# Shaping a minibinder against a fungal tautomerase-like protein

The target is a tautomerase cis-CaaD-like domain-containing protein from the leotiomyceta fungi, and our starting design is a helical minibinder of 68 residues.

Target, possibly one domain of the full protein: MPDWRIYHPTGTFTDPEHKEKLAEAITSIYTRVGLPAFYVVVIFIEMPPGTLYRAGVSCHAEGVKPFVRLTFSHIARHFPPGESPMRTNFMNRVHDTLKPYLADKAYDWEVNGEELEREFVHINGLRIPPTGSEDEQRWFRDNEPSPWGPYLAA

Starting design: RRRRPKLSPAEAREYVESAAEFYGNPKFRAFVEGLTPREIQGVYRFLWDNDPDDIDDDYIDKVRDYLD

This is the structural model for those sequences.
Amino acid sequence: MPDWRIYHPTGTFTDPEHKEKLAEAITSIYTRVGLPAFYVVVIFIEMPPGTLYRAGVSCHAEGVKPFVRLTFSHIARHFPPGESPMRTNFMNRVHDTLKPYLADKAYDWEVNGEELEREFVHINGLRIPPTGSEDEQRWFRDNEPSPWGPYLAA
Amino acid sequence: RRRRPKLSPAEAREYVESAAEFYGNPKFRAFVEGLTPREIQGVYRFLWDNDPDDIDDDYIDKVRDYLD
């Protein structure tokens, strides 16, 4: 489950179309590897003055570039442990996805990711199906969860 | 670009299986499950040196050719 949180100061991302396009672009990172689109959640969190600081300075101060802080959590798909070309190339794809909406807007930005335990997610009360399984492929095609396996039938 | 680490057979299998898990291709997962430890070492080397954007049928064919 890619869970993306985008903390941004008031005055940024004011056009709803920009949010929609960024959310679609982030979703595409994962659907290209067969993850159902509805697994990808993108949350925009607007930060009013007094709530976002970097280096001890308000991110809303006059003359300060807006700063956007992004985090992602991966649950359904994990990388091999340790540094690798796979991790580097993924972060390059993240960079290319985010750049038009951040650096090209002259915003400062920072993104980091983490991996969470696969067993600690339910969607509509269902466990997620195994990666590459027929049930995952069905969820991908239908873009919605549906019963699989015996456990939630009881 | 980092040099490819030499991995034990168990470590190489963990890398290959984790990569197969991330890319999510059912044919590749089934392919990996049937490999010997020597073949797993080969797939590890190929994945490290040729990391794809995604794993498709063409990529799997290239892996098979590399192992032959």

The binder's first helix lies along the target loop around Arg77 and Pro80 and reaches Met86 and Phe90 in the helix beyond. Its second helix meets target Thr131 and Gly132, while Trp48, in its third, rests on target Ser84 and Pro85. In the following loop, binder Asp51 hydrogen-bonds to target Asn89, and binder Asp53 forms salt bridges with target Arg32 and Arg93.

All structures here are computed, and the verdicts reflect predicted interface quality, not measured affinity. Each trial mutates the best design so far, called the reference, and is judged against it.

## Helix 1 and the acidic loop

Trial 1: What happens when E21S and D53I are made together?

Prediction: The pair is severely damaging. In the reference, binder Glu21 in helix 1 hydrogen-bonds to target Thr131, and binder Asp53 pairs with target Arg32 and Arg93. The mutant has no reliable bound pose. Isoleucine cannot form salt bridges and serine has little reach, so either could be responsible.

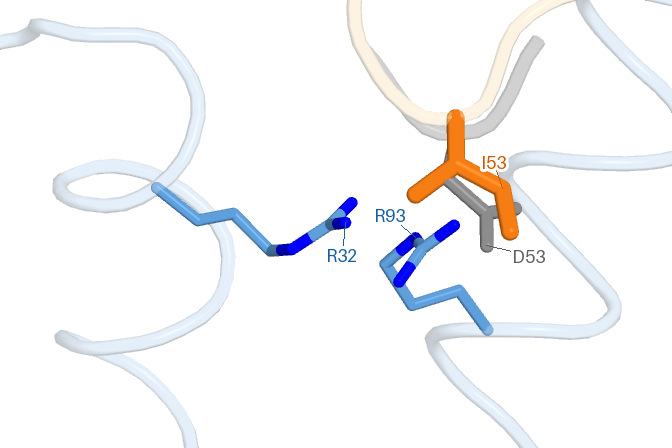
D53I near target Arg32 and Arg93, with the old side chain gray, the new one orange and target residues blue. These views use one predicted model apiece and draw its polar contacts as dashes; only those that persist from model to model count as bonds in the text.

Trial 2: How does F22W fare in helix 1?

Prediction: This mutation is advantageous, and it joins the reference. Binder Phe22 packs against target Arg77, His78, Phe79, Met86 and Phe90, with a backbone hydrogen bond to Arg77. Tryptophan keeps all of this and also reaches target Tyr30 and His74. Its larger ring probably fills this aromatic pocket more completely, outweighing a lost contact between binder Glu14 and target Pro81.

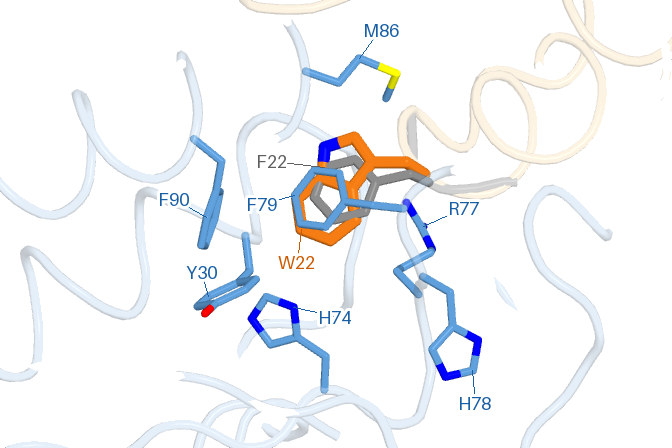
F22W among target Tyr30, His74, Arg77, His78, Phe79, Met86 and Phe90.

Trial 3: What does Y15N do, earlier in the same helix?

Prediction: The change proves highly damaging. Binder Tyr15 spans target Pro80 and Ser84, whereas asparagine touches only Pro80. A short polar amide seems a poor substitute for a broad ring on this surface, and asparagine is also less favorable in helices.

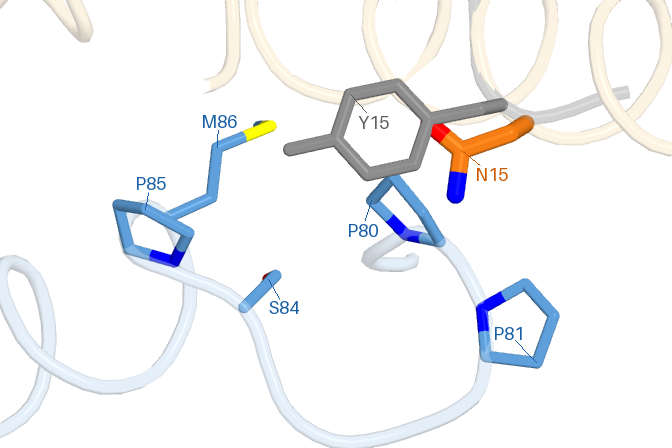
Y15N beside target Pro80, Ser84 and Met86.

Trial 4: What is the effect of combining E21R and Y23I?

Prediction: Together they are very damaging. In the current reference, binder Glu21 has a salt bridge to target Arg118 as well as its bond to Thr131. Arginine loses both and only grazes target Arg77 and Thr131. Binder Ile23 still packs on target Met86, as tyrosine does, and adds a backbone hydrogen bond to Arg77. Positive charge near target arginines may be the problem, but the lost ring could matter too.

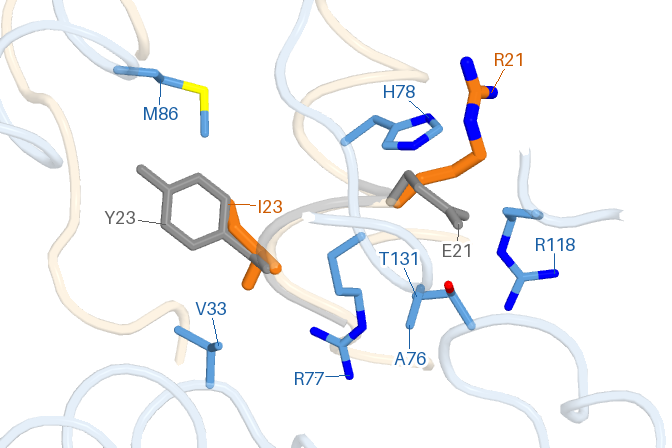
E21R and Y23I with target Arg77, Met86, Arg118 and Thr131.

## The N-terminus and the middle of helix 1

Trial 5: What follows from R1Y at the start of the chain?

Prediction: R1Y is tolerated, with essentially no change, so the reference keeps arginine. Neither side chain holds a stable contact with the target, which likely explains why such different chemistries perform alike.

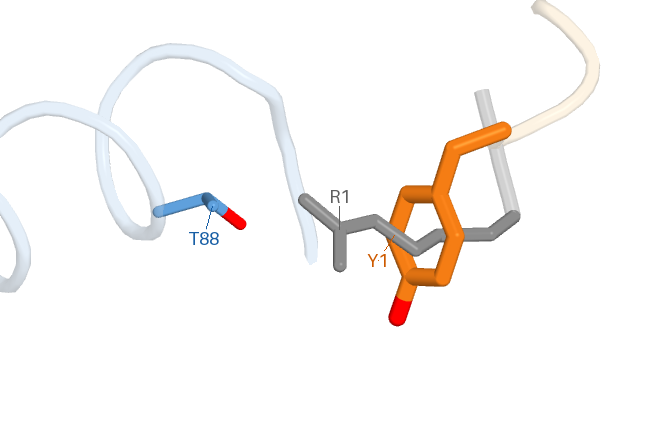
R1Y shown with target Thr88.

Trial 6: How does the interface respond to A19E?

Prediction: The mutation does severe damage. Binder Ala19 sits against target Met86, and with glutamate the complex cannot be modelled with confidence. A longer, charged side chain probably finds neither room nor a polar partner against this hydrophobic patch.

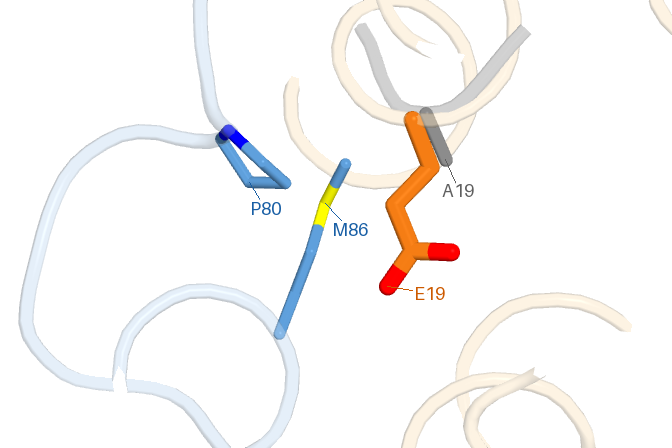
A19E next to target Pro80 and Met86.

Trial 7: What comes of pairing S18E with E21Q?

Prediction: The pair is tolerated but brings no gain, and neither mutation is kept. Binder Glu18 packs on target Pro80 just as serine does. Binder Gln21 stays against target Thr131, although the hydrogen bond there and the salt bridge to target Arg118 disappear. Those polar links look dispensable, unless the other mutation compensates.

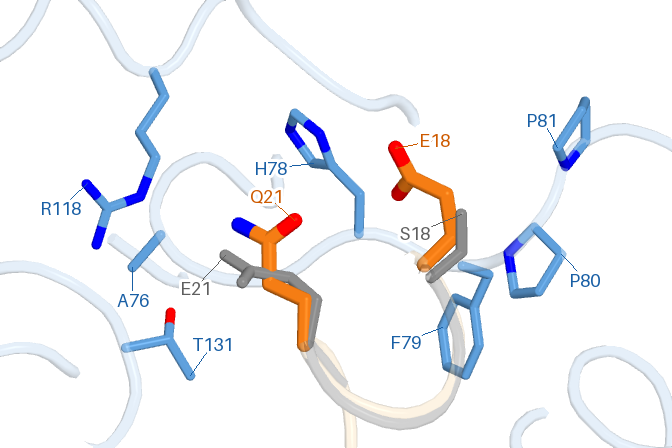
S18E and E21Q near target Pro80, Arg118 and Thr131.

Trial 8: How does methionine compare with tryptophan in W22M?

Prediction: Methionine is strongly damaging. It retains only target Arg77 and Phe79 from the pocket that binder Trp22 occupies. Binder Ala19 and Tyr23 also leave target Met86, and binder Glu21 loses its salt bridge. New contacts from binder Tyr15 and Asp53 do not make up for this. Hydrophobicity alone appears insufficient: this pocket seems to want a large, flat ring.

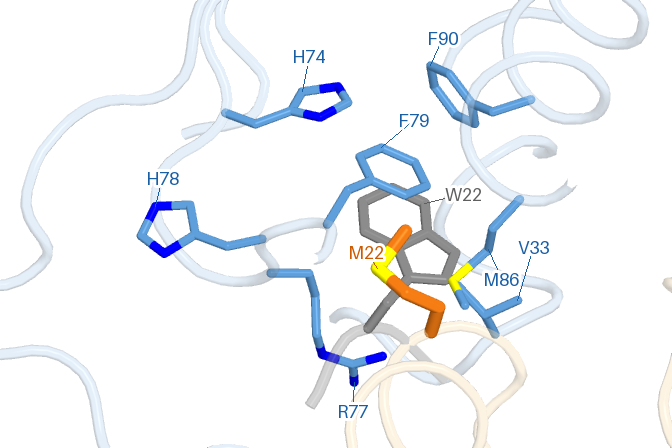
W22M with target His74, Arg77, Phe79, Met86 and Phe90.

Trial 9: What does S18N change?

Prediction: Asparagine is tolerated, leaving the design about level, and serine stays. Both binder side chains pack on target Pro80. As with glutamate in trial 7, exchanging one polar residue for another here reaches no new surface.

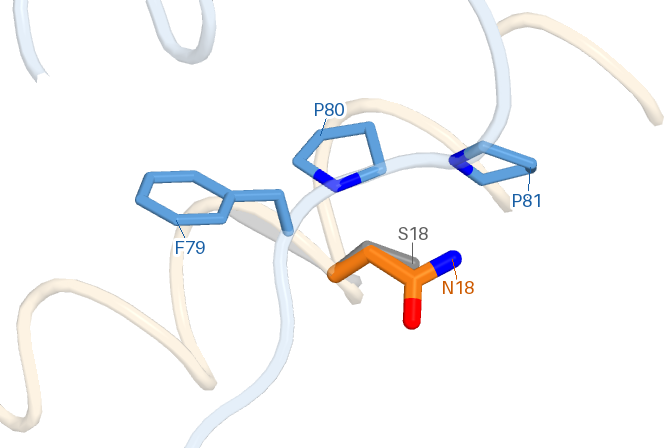
S18N beside target Phe79, Pro80 and Pro81.

## Helix 2 and the aromatic face of helix 1

Trial 10: What happens with R29N in helix 2?

Prediction: The swap is tolerated, with no real difference, and is not adopted. Binder Arg29 only brushes target Thr131 in this reference, and asparagine brushes Thr131 and Gly132. Binder Trp22 picks up target Val33 without evident benefit. The arginine apparently has little to lose.

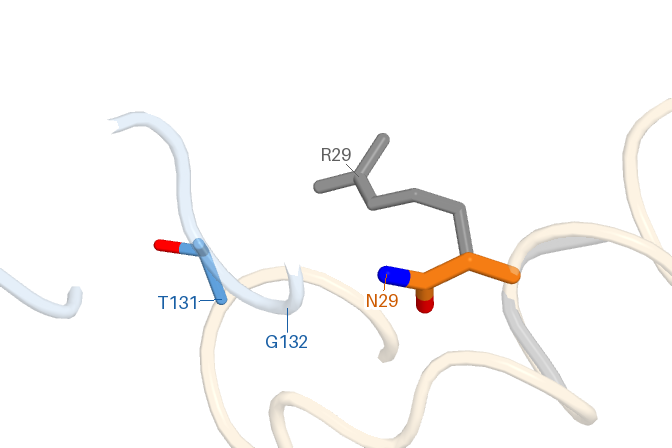
R29N near target Thr131 and Gly132.

Trial 11: How does Y23M fare back in helix 1?

Prediction: This one is damaging. Binder Tyr23 and its methionine replacement both pack on target Met86, so the contacts do not explain the decline. A rigid ring may support the local structure better, which would also fit the isoleucine in trial 4.

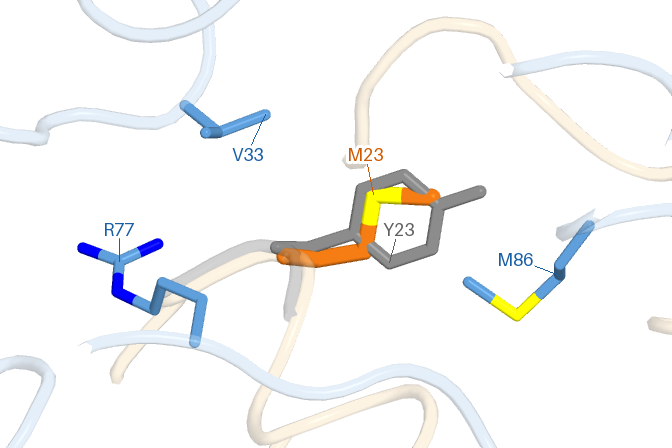
Y23M with target Val33, Arg77 and Met86.

Trial 12: What results from E21K together with W22F?

Prediction: The combination is heavily damaging. No credible pose remains to show either binder Trp22's pocket contacts or binder Glu21's links to target Arg118 and Thr131 being replaced. Restoring phenylalanine undoes trial 2, so this sequence is simply the starting design with Lys21. Since that design does adopt a pose, the lysine is implicated, perhaps through repulsion from target arginines.

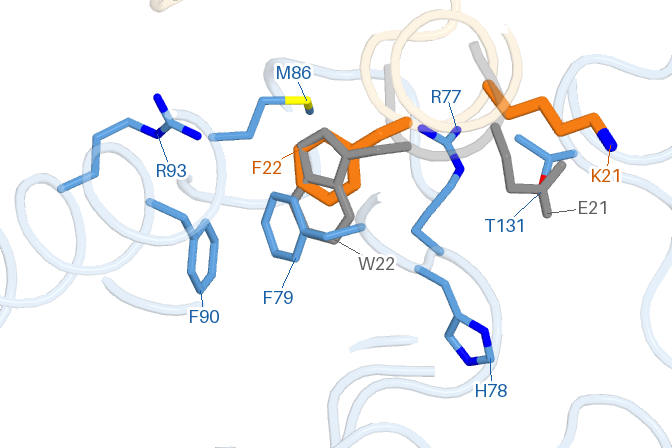
E21K and W22F with target Arg77, Phe79, Met86, Phe90 and Thr131.

Trial 13: What does S18Y do at the target loop?

Prediction: Tyrosine is advantageous, and the reference now carries both Tyr18 and Trp22. Where binder Ser18 meets only target Pro80, the ring covers His78, Phe79, Pro80 and Pro81. Binder Tyr15 also gains target Met86. Aromatic rings pack well against prolines, which may be why tyrosine adds something that glutamate and asparagine do not.

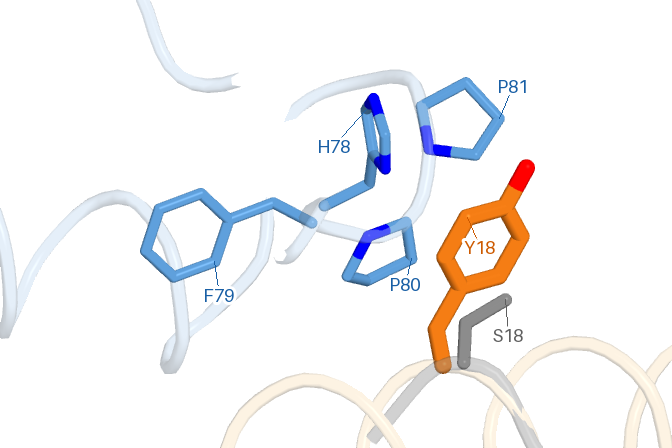
S18Y against target His78, Phe79, Pro80 and Pro81.

Trial 14: How does a different ring behave in Y18H?

Prediction: Relative to tyrosine, histidine is damaging. It keeps target Phe79, Pro80 and Pro81 but loses His78, and binder Tyr15 slips off target Met86. The decline comes despite a new salt bridge from binder Arg2 to target Glu83 and a hydrogen bond from binder Arg29 to the target's Thr131 backbone. The smaller, more polar ring probably covers the loop less well.

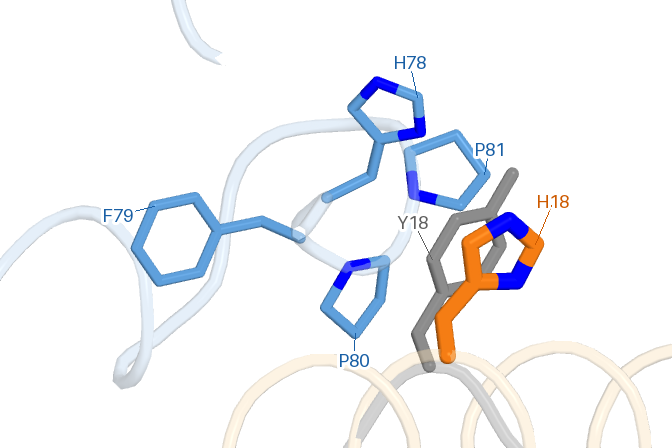
Y18H against target His78, Phe79, Pro80 and Pro81.

## The binder's loops and the interface rim

Trial 15: What is the effect of P52F in the loop after helix 3?

Prediction: P52F comes out as severely damaging. Binder Pro52 has only a glancing contact with target Arg93, and phenylalanine a similarly faint one with Asn89. The larger changes lie elsewhere: binder Asp51 stops packing on target Pro85 and Met86, and binder Trp22 loses Met86. A salt bridge from binder Arg2 to target Glu83 is no remedy. Proline restricts the backbone, so it may hold this loop in a shape that seats the binder.

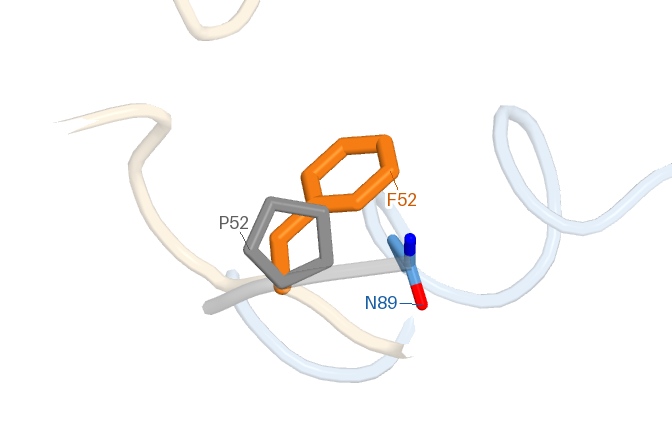
P52F near target Asn89, with the old binder laid onto the new pose.

Trial 16: How does E21Q perform on its own?

Prediction: It is tolerated, making no appreciable difference, and glutamate remains. In this reference, binder Glu21 packs on target Arg77 and Thr131 and hydrogen-bonds to both the side chain and backbone of target His78. Glutamine preserves all but the side-chain bond, while binder Trp22 loses target Tyr30. As trial 7 suggests, negative charge seems optional here.

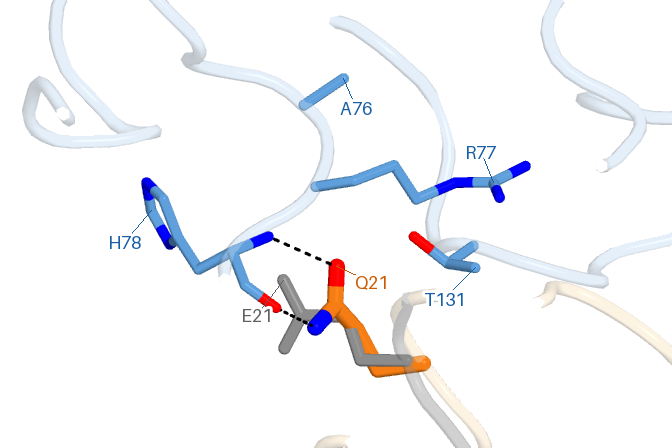
E21Q with target Arg77, His78 and Thr131.

Trial 17: What does removing a charge with D54N do?

Prediction: The mutation is tolerated without improving anything, so it is set aside. Binder Asp54 skims target Arg32, and asparagine skims Arg32 and Val33. With no salt bridge to break, the charge appears to contribute little.

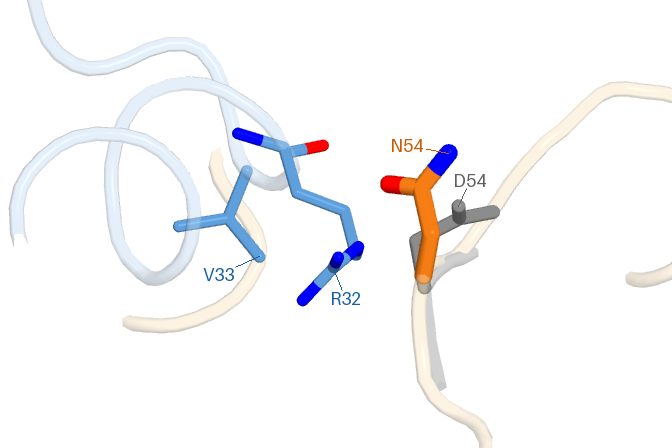
D54N near target Arg32 and Val33.

Trial 18: What happens when R2L and R29L are combined?

Prediction: The two together are advantageous, and both enter the reference. Near the N-terminus, binder Arg2 packs on target Pro85, while leucine extends across Glu83, Ser84 and Pro85. In helix 2, binder Leu29 turns a marginal touch on target Thr131 into real packing. Binder Tyr15 gives up target Met86. Compact nonpolar side chains may settle on these edges better than flexible arginines, though neither mutation can be credited alone.

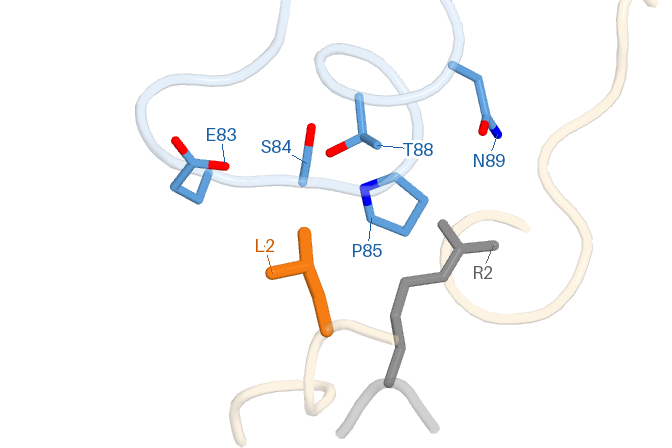
R2L beside target Glu83, Ser84 and Pro85.

## The whole interface

The best design carries R2L, S18Y, F22W and R29L. It is predicted to be far better than the start, and its interface is modelled with confidence.

Final design: RLRRPKLSPAEAREYVEYAAEWYGNPKFLAFVEGLTPREIQGVYRFLWDNDPDDIDDDYIDKVRDYLD

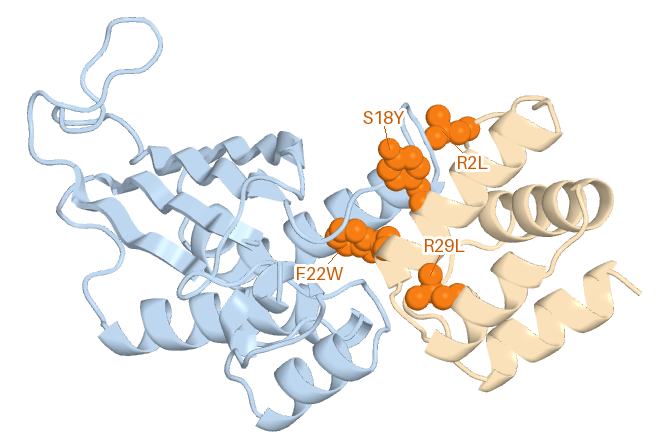
The final complex, with the target pale blue, the binder pale orange and side chains that differ from the start as orange spheres.

## What this target wants

The predictions favor an aromatic face on the binder's first helix. Position 22 does best with tryptophan, which fills the pocket lined by target Tyr30, His74, Phe79, Met86 and Phe90 better than phenylalanine or methionine. Position 18 prefers tyrosine across the target loop from His78 to Pro81. Binder Tyr15 and Tyr23 are worth keeping, as is the small Ala19 against target Met86.

At the rim, the models favor leucines at binder positions 2 and 29, tested only as a pair. Glutamate or glutamine suits position 21, whereas positive charge there looks risky. The acidic loop appears to need Pro52, and binder Asp53 is prudent to retain opposite target Arg93, although its role is never isolated. Binder positions 1 and 54 accept the substitutions tried.

Above all, the predictions warn against shrinking the aromatic side chains, placing a large charged residue at position 19, or replacing the loop's proline with a bulky ring.